# Design review of a minibinder against an XRE-family regulator

The target is a bacterial transcriptional regulator of the XRE family, or possibly one domain of it. Its site is largely helical and combines aromatic and aliphatic side chains with several charged ones. Every effect on binding described here, like every structure, is computed rather than measured.

Target sequence: MFKEKFAKNLRDIRKSRKLTQEQLAELVGVDFRYISLLENAKSFPSCDLIEKLVKALNINYSELFAFDEDLSREEIENRLGELIKFISDKNLKILYNIAKEI

Starting binder, 83 residues: SSAVEKLVERGLKIFRGNPPMLEIFLYVLPLLMKALRGEATRKELEEIVEVLEIMEEFAKQEGKPDVAKMVREAREEVEKKLQ

Computed backbone of the complex, before any changes:
């Protein structure tokens, strides 16, 4: 489920930065027990707290929500196909040019 | 058009100025598309409901009742498919 995936990704990012839950809580200005609640999927952060987490962990928003790392090739292809239907022609050309170079 | 369809069609424009909401919308968007095609599994429908509950709550906290209503109507449509 979404909250469990978010909680696991948050924990993994925090550990990769070598931060304790208490240290992360101090950086974002919350009680340290609240970080534990987030990492156990017992709560979900507000928009304001998400912004503080992104800044404290020195990541972007997309990284905080990037928890589909085990997607199969077919699943990735299907998701890209759906997303392409909604982007502008200009942005589609940008995406195509990027994809050609990688 | 259905409430889910309206969310799919309007969501990118509505949420582009709200990075956390935009990321959550982009996560759920492919699942919403599967639901519109009748291809979503029961687990995928349950995940849509979970995500839309979060989005509805965010919209309420941000003082955007029209957005919250749009998201709620889409959530309720998906919940009917689970019953």
């Amino acid at each position: 489920m979404f909250k469990e995936k978010f909680a696991k990704n948050l924990r993994d990012i925090r550990k990769s930065r070598k931060l304790t839950q208490e240290q992360l809580a101090e950086l974002v200005g919350v009680d340290f027990r609240y970080i534990s609640l987030l990492e156990n999927a017992k709560s979900f952060p507000s928009c304001d707290l998400i912004e503080k987490l992104v800044k404290a962990l020195n990541i972007n928003y997309s990284e905080l929500f990037a928890f589909d790392e085990d997607l199969s090739r077919e699943e990735i292809e299907n998701r890209l196909g759906e997303l392409i239907k909604f982007i502008s022609d200009k942005n589609l050309k940008i995406l195509y040019n990027i994809a050609k170079e990688i | 058009s259905s409430a889910v369809e309206k969310l799919v069609e309007r969501g990118l424009k509505i949420f582009r100025g709200n990075p956390p909401m935009l990321e959550i919308f982009l996560y759920v968007l492919p699942l919403l598309m599967k639901a519109l095609r009748g291809e979503a599994t029961r687990k995928e429908l349950e995940e849509i409901v979970e995500v839309l509950e979060i989005m509805e709550e965010f919209a309420k906290q941000e003082g955007k009742p029209d957005v919250a209503k749009m998201v709620r109507e889409a959530r309720e449509e998906v919940e009917k498919k689970l019953q």

At the outset, binder helix 2 runs across target Tyr61, Phe65, Phe67 and Phe86, while helix 3 covers the target's N-terminus and its stretch from Phe44 to Cys47. Each round mutates the working design, meaning the best binder so far.

1. A3P and K13E change two helix 1 residues, neither in steady contact with the target. Following these mutations, the binder is predicted to bind more strongly, and both are kept. Pro3 makes no lasting contact, while Glu13 forms a salt bridge with target Lys90. Binder Val8 and Leu12 now engage target Asn91, and binder Met33 reaches target Ile87. Bringing helix 1 into the interface may explain the gain, but this round cannot credit either mutation alone.

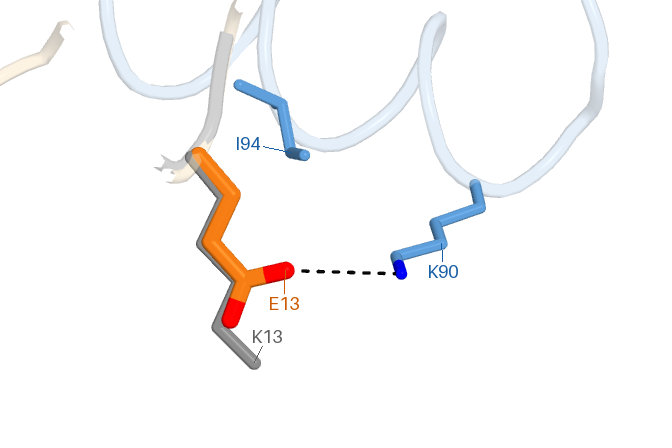
K13E beside target Lys90 and Ile94, with the earlier binder overlaid on the new pose, the old side chain gray, the new one orange and target residues blue. Each close-up shows one of several predicted models, with close polar atoms joined by dashes; the description keeps to bonds found in a majority of the models.

2. E23F replaces a helix 2 glutamate lying against target Tyr61, Ser62 and Phe65. With it present, the binder's hold is expected to tighten, and it joins the working design. Phe23 meets the same residues, so the likely benefit is a nonpolar ring, instead of a partly buried charge, beside the target's aromatics.

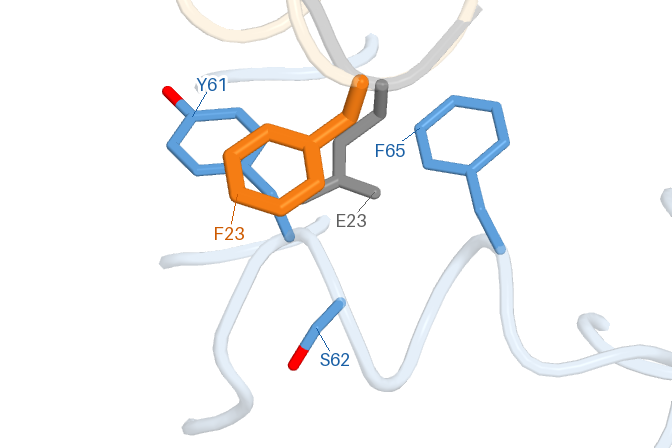
E23F with target Tyr61, Ser62 and Phe65.

3. E50R reverses the charge of a helix 3 residue that touches target Met1 and Phe2 and hydrogen-bonds to the backbone of Phe2 and Lys3. Relative to the working design, it weakens the modelled association and is dropped. Arg50 finds no steady partner, and the salt bridge from binder Glu47 to target Lys5 disappears. Arginine probably cannot stand in for a carboxylate accepting backbone hydrogen bonds.

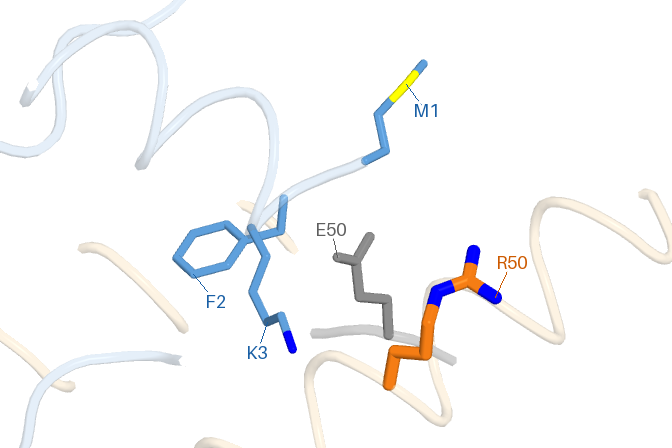
E50R with target Met1, Phe2 and Lys3.

4. I24G removes a helix 2 side chain nestled among target Phe2, Phe44 and Phe65. The predicted verdict is impaired binding, so Ile24 stays. Gly24 only grazes target Phe2, probably leaving a hydrophobic gap, and it may also destabilize the helix.

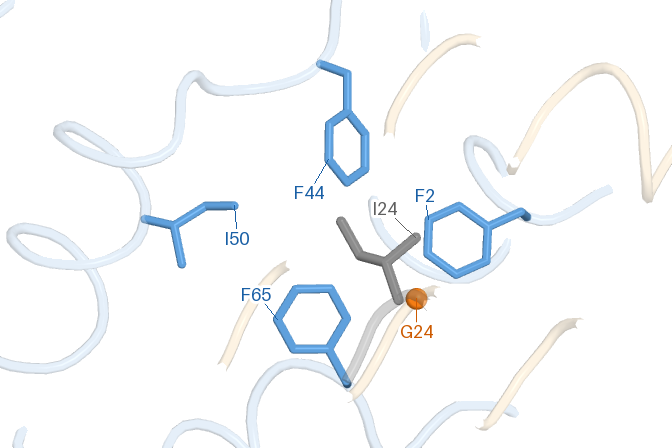
I24G with target Phe2, Phe44, Ile50 and Phe65.

5. F23K puts lysine where the binder's ring meets target Tyr61, Ser62 and Phe65. This variant's computed grip is far looser than before, and Phe23 is retained. Lys23 keeps those neighbours and adds a hydrogen bond to target Ser62, which apparently does not repay the cost of shielding a charge from water.

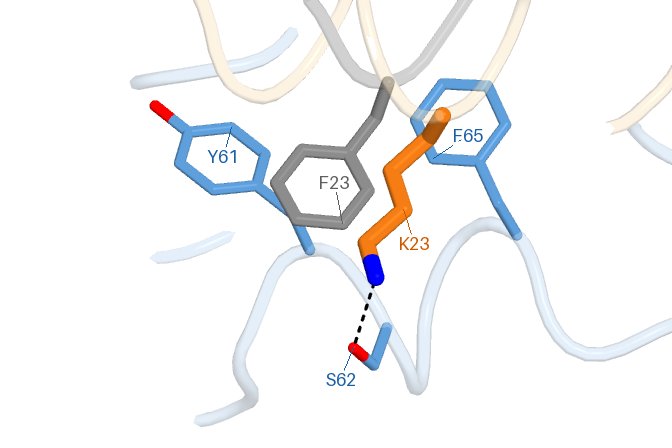
F23K with target Tyr61, Ser62 and Phe65.

6. Y27M and M33E both alter helix 2. Tyr27 contacts target Phe2 and Phe67 and hydrogen-bonds to Lys5, while Met33 rests against target Leu83, Phe86 and Ile87. Modelled in complex, the variant seems a much weaker binder and is set aside. Met27 keeps the aromatic neighbours but loses the hydrogen bond, and Glu33 only skims its hydrophobic patch. Either loss could be responsible.

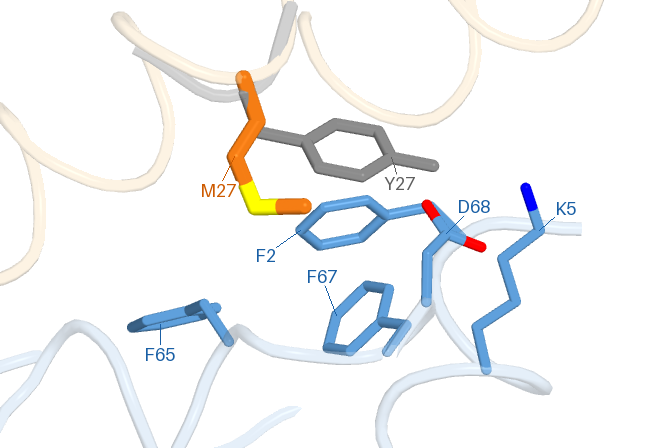
Y27M with target Phe2, Lys5, Phe65, Phe67 and Asp68.

7. L12D changes a helix 1 leucine touching target Asn91 and Ile94, and L26F changes a helix 2 leucine that brushes target Leu95. After these mutations, predicted binding is far weaker, and neither is kept. Asp12 contacts target Phe86 instead, while Phe26 makes only glancing contact with target Leu83 and Phe86. Losing the leucine against target Ile94 plausibly unseats helix 1, though the bulkier Phe26 may contribute.

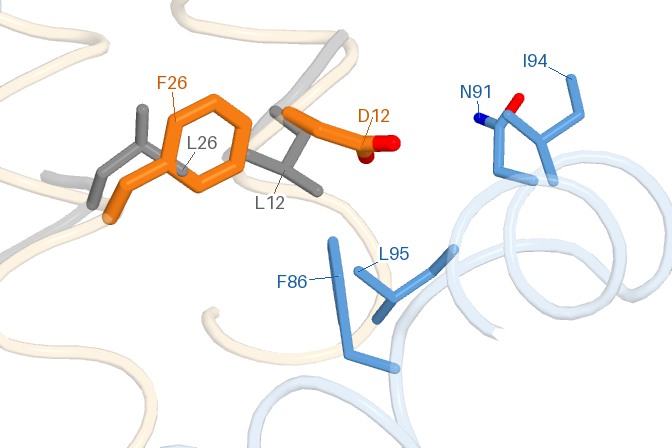
L12D and L26F with target Phe86, Asn91, Ile94 and Leu95.

8. P20L replaces a proline early in helix 2 that contacts target Cys47, Ile50, Glu51 and Tyr61. With leucine there, the binder's hold is expected to stay about the same, and Pro20 remains. Leu20 trades target Glu51 for Phe65 and keeps the rest, suggesting that either nonpolar side chain fits.

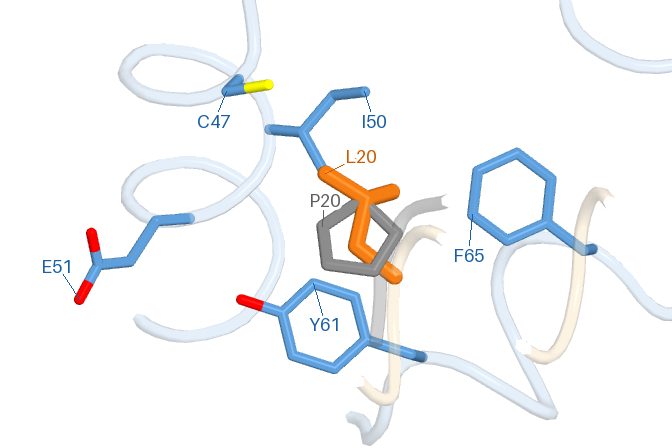
P20L with target Cys47, Ile50, Glu51, Tyr61 and Phe65.

9. N18H alters a loop residue that just reaches target Cys47, and F58H alters a helix 3 residue against target Phe44, Pro45, Ser46, Cys47 and Ile50. Compared with the working design, the pair strengthens the predicted association and is carried forward. His18 settles against target Cys47, as do binder Met21 and Glu62. His58 gives up target Ile50 but hydrogen-bonds to the Pro45 backbone. A polar ring may suit this target loop, although the two mutations' contributions cannot be separated.

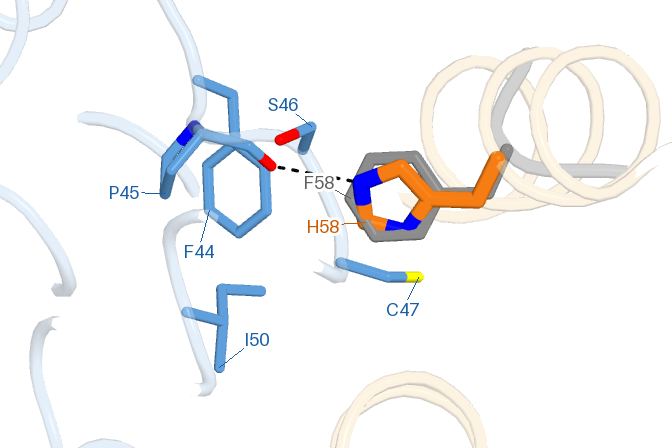
F58H with target Phe44, Pro45, Ser46, Cys47 and Ile50.

10. M33K replaces the methionine on target Leu83, Phe86 and Ile87, and E50D shortens the glutamate that engages target Met1, Phe2 and Lys3. The computed verdict is severe impairment, and both are discarded. Lys33 exchanges its packing for a hydrogen bond to the target Leu83 backbone. Asp50 loses its backbone hydrogen bonds and scarcely reaches target Met1. A charge on a hydrophobic patch and an acid that falls short are both plausible causes.

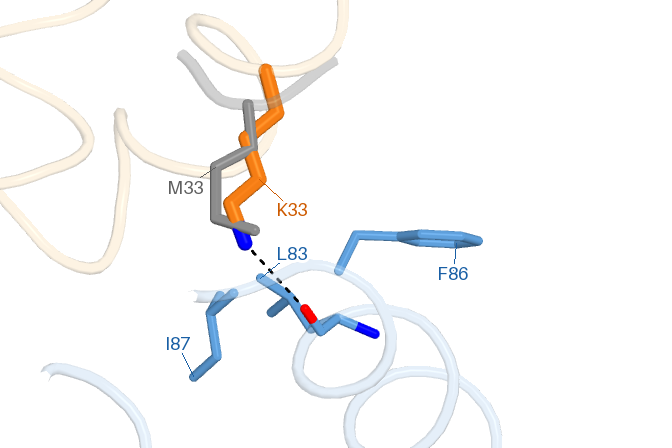
M33K with target Leu83, Phe86 and Ile87.

11. V51F enlarges a helix 3 residue touching target Phe2. The variant's modelled grip is much looser, so Val51 stays. Phe51 still meets target Phe2, but binder Glu47 loses its hydrogen bond to that residue's backbone, and binder Glu50 loses its packing against target Lys3. The ring probably crowds the fit around the target's N-terminus.

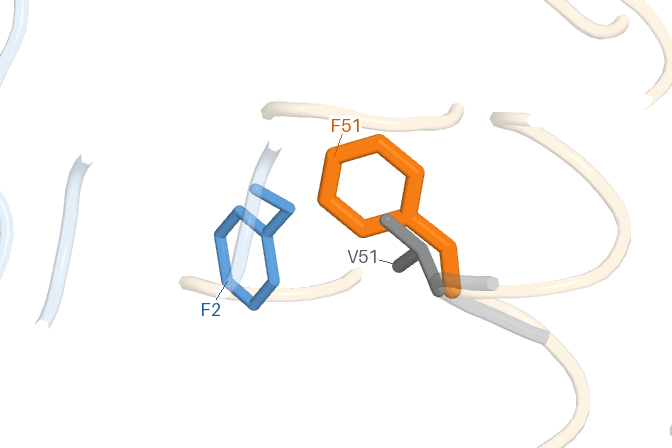
V51F with target Phe2.

12. E13K restores the original lysine in place of the glutamate paired with target Lys90. In the modelled complex, this variant seems about as good a binder, and the working design keeps Glu13. Lys13 loses the salt bridge and only brushes target Ile94. The bridge therefore looks dispensable here, and the gain in round 1 may owe more to Pro3, in a way its contacts do not explain.

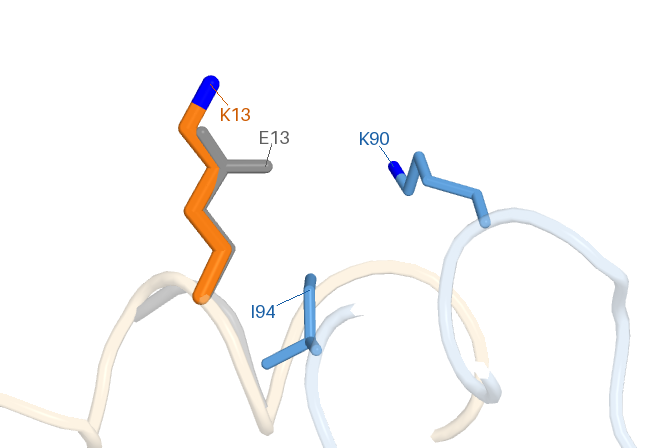
E13K with target Lys90 and Ile94.

13. E9F replaces a helix 1 glutamate in marginal contact with target Ser88, Lys90 and Asn91. Following this mutation, the binder is predicted to bind more weakly, and Glu9 stays. Phe9 meets target Phe86, and its backbone hydrogen-bonds to target Asn91. However, binder Val8, Met33 and Arg37 lose their respective contacts with target Asn91, Ile87 and Phe86, so the ring may displace more than it adds.

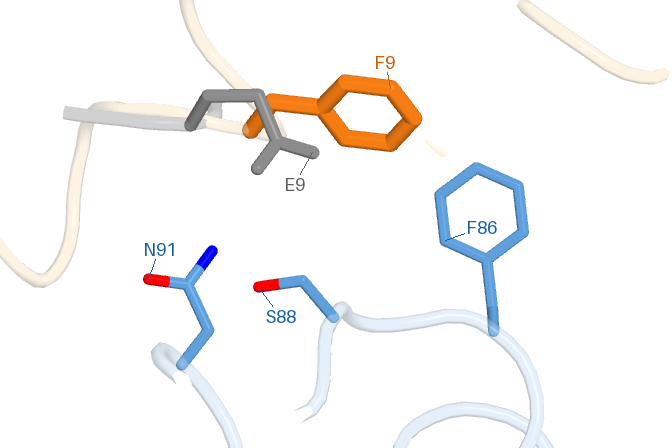
E9F with target Phe86, Ser88 and Asn91.

14. E9Q neutralizes that same lightly engaged glutamate, while E50V replaces the one bonded to the backbone of target Phe2 and Lys3. With both present, the hold is expected to loosen, and neither is adopted. Gln9 grazes target Asn91. Val50 touches only target Lys3, without hydrogen bonds, and binder Glu47 loses its bridge to target Lys5. Given round 3, position 50 is the likelier cause.

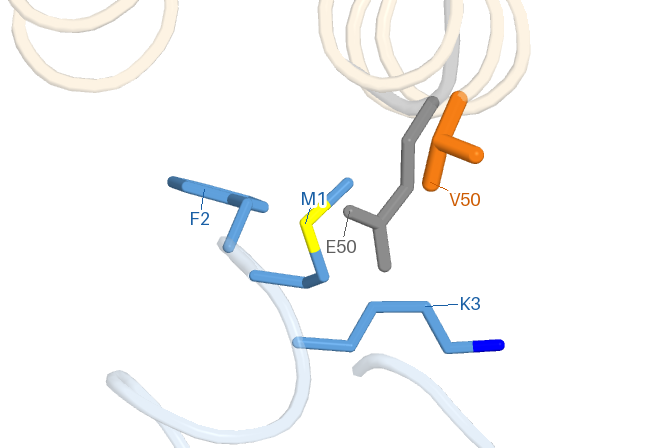
E50V with target Met1, Phe2 and Lys3.

15. L12G removes the side chain against target Asn91 and Ile94, and R37K changes a helix 2 residue resting on target Phe86. Against the working design, the pair greatly weakens the computed association and is dropped. Gly12 has no stable contact, Lys37 pairs with target Glu74, and the binder shifts, losing contacts with target Lys90, Asn91 and Ile98. As in round 7, Leu12 looks like an anchor, but neither round changes it alone.

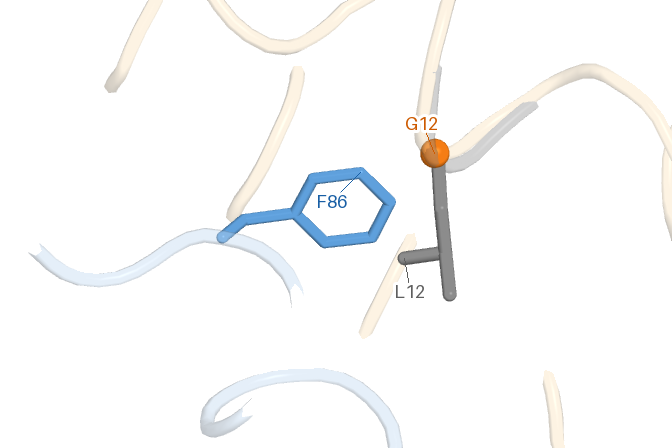
L12G with target Phe86, the earlier binder overlaid on the new pose.

16. P19W replaces a helix 2 proline on target Tyr61, and F23N replaces the ring against target Tyr61, Ser62 and Phe65. If both are introduced, the prediction is impaired binding, so the working design stands. Trp19 still touches target Tyr61, while Asn23 keeps Tyr61 and Phe65 but loses Ser62. A polar residue at position 23 probably suits these aromatics poorly, as in rounds 2 and 5, though Trp19 may share the cost.

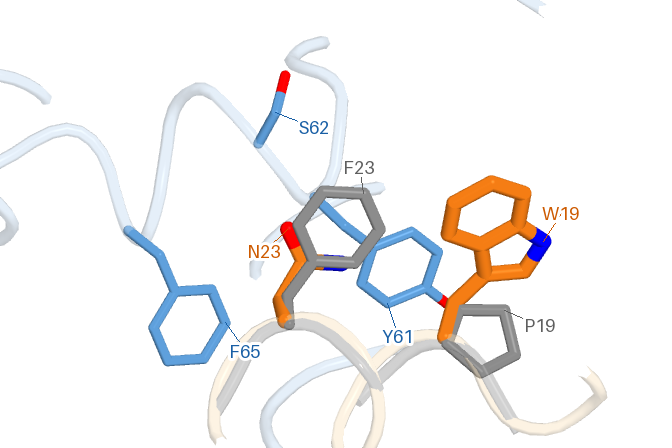
F23N and P19W with target Tyr61, Ser62 and Phe65.

The best design overall comes from round 9. It carries A3P, K13E, N18H, E23F and F58H, and is predicted to bind far better than the start, with a confidently modelled interface.

Final binder: SSPVEKLVERGLEIFRGHPPMLFIFLYVLPLLMKALRGEATRKELEEIVEVLEIMEEHAKQEGKPDVAKMVREAREEVEKKLQ

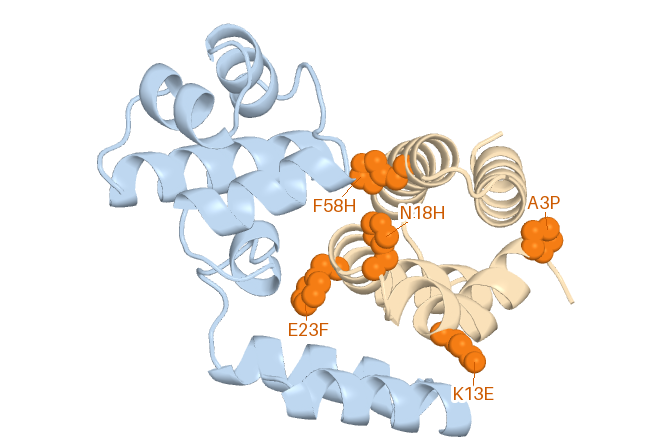
The final complex, with the target pale blue, the binder pale orange and side chains that differ from the start as orange spheres.

The predictions favor hydrophobic side chains on the target's aromatic surface, with binder Phe23 against target Tyr61 and Phe65, and binder Ile24 among target Phe2, Phe44 and Phe65. At the target's N-terminus, they favor binder Glu50 for backbone hydrogen bonds, beside a compact Val51. Paired mutations suggest, less directly, keeping binder Leu12 and Met33 nonpolar, Tyr27 able to hydrogen-bond, and histidines at positions 18 and 58 near target Cys47. Binder position 13 tolerates either charge, and position 20 takes proline or leucine. The models argue against a charge at binder position 23, glycine at 24, loss of the glutamate at 50, and phenylalanine at 9 or 51, where added bulk appears to cost existing contacts.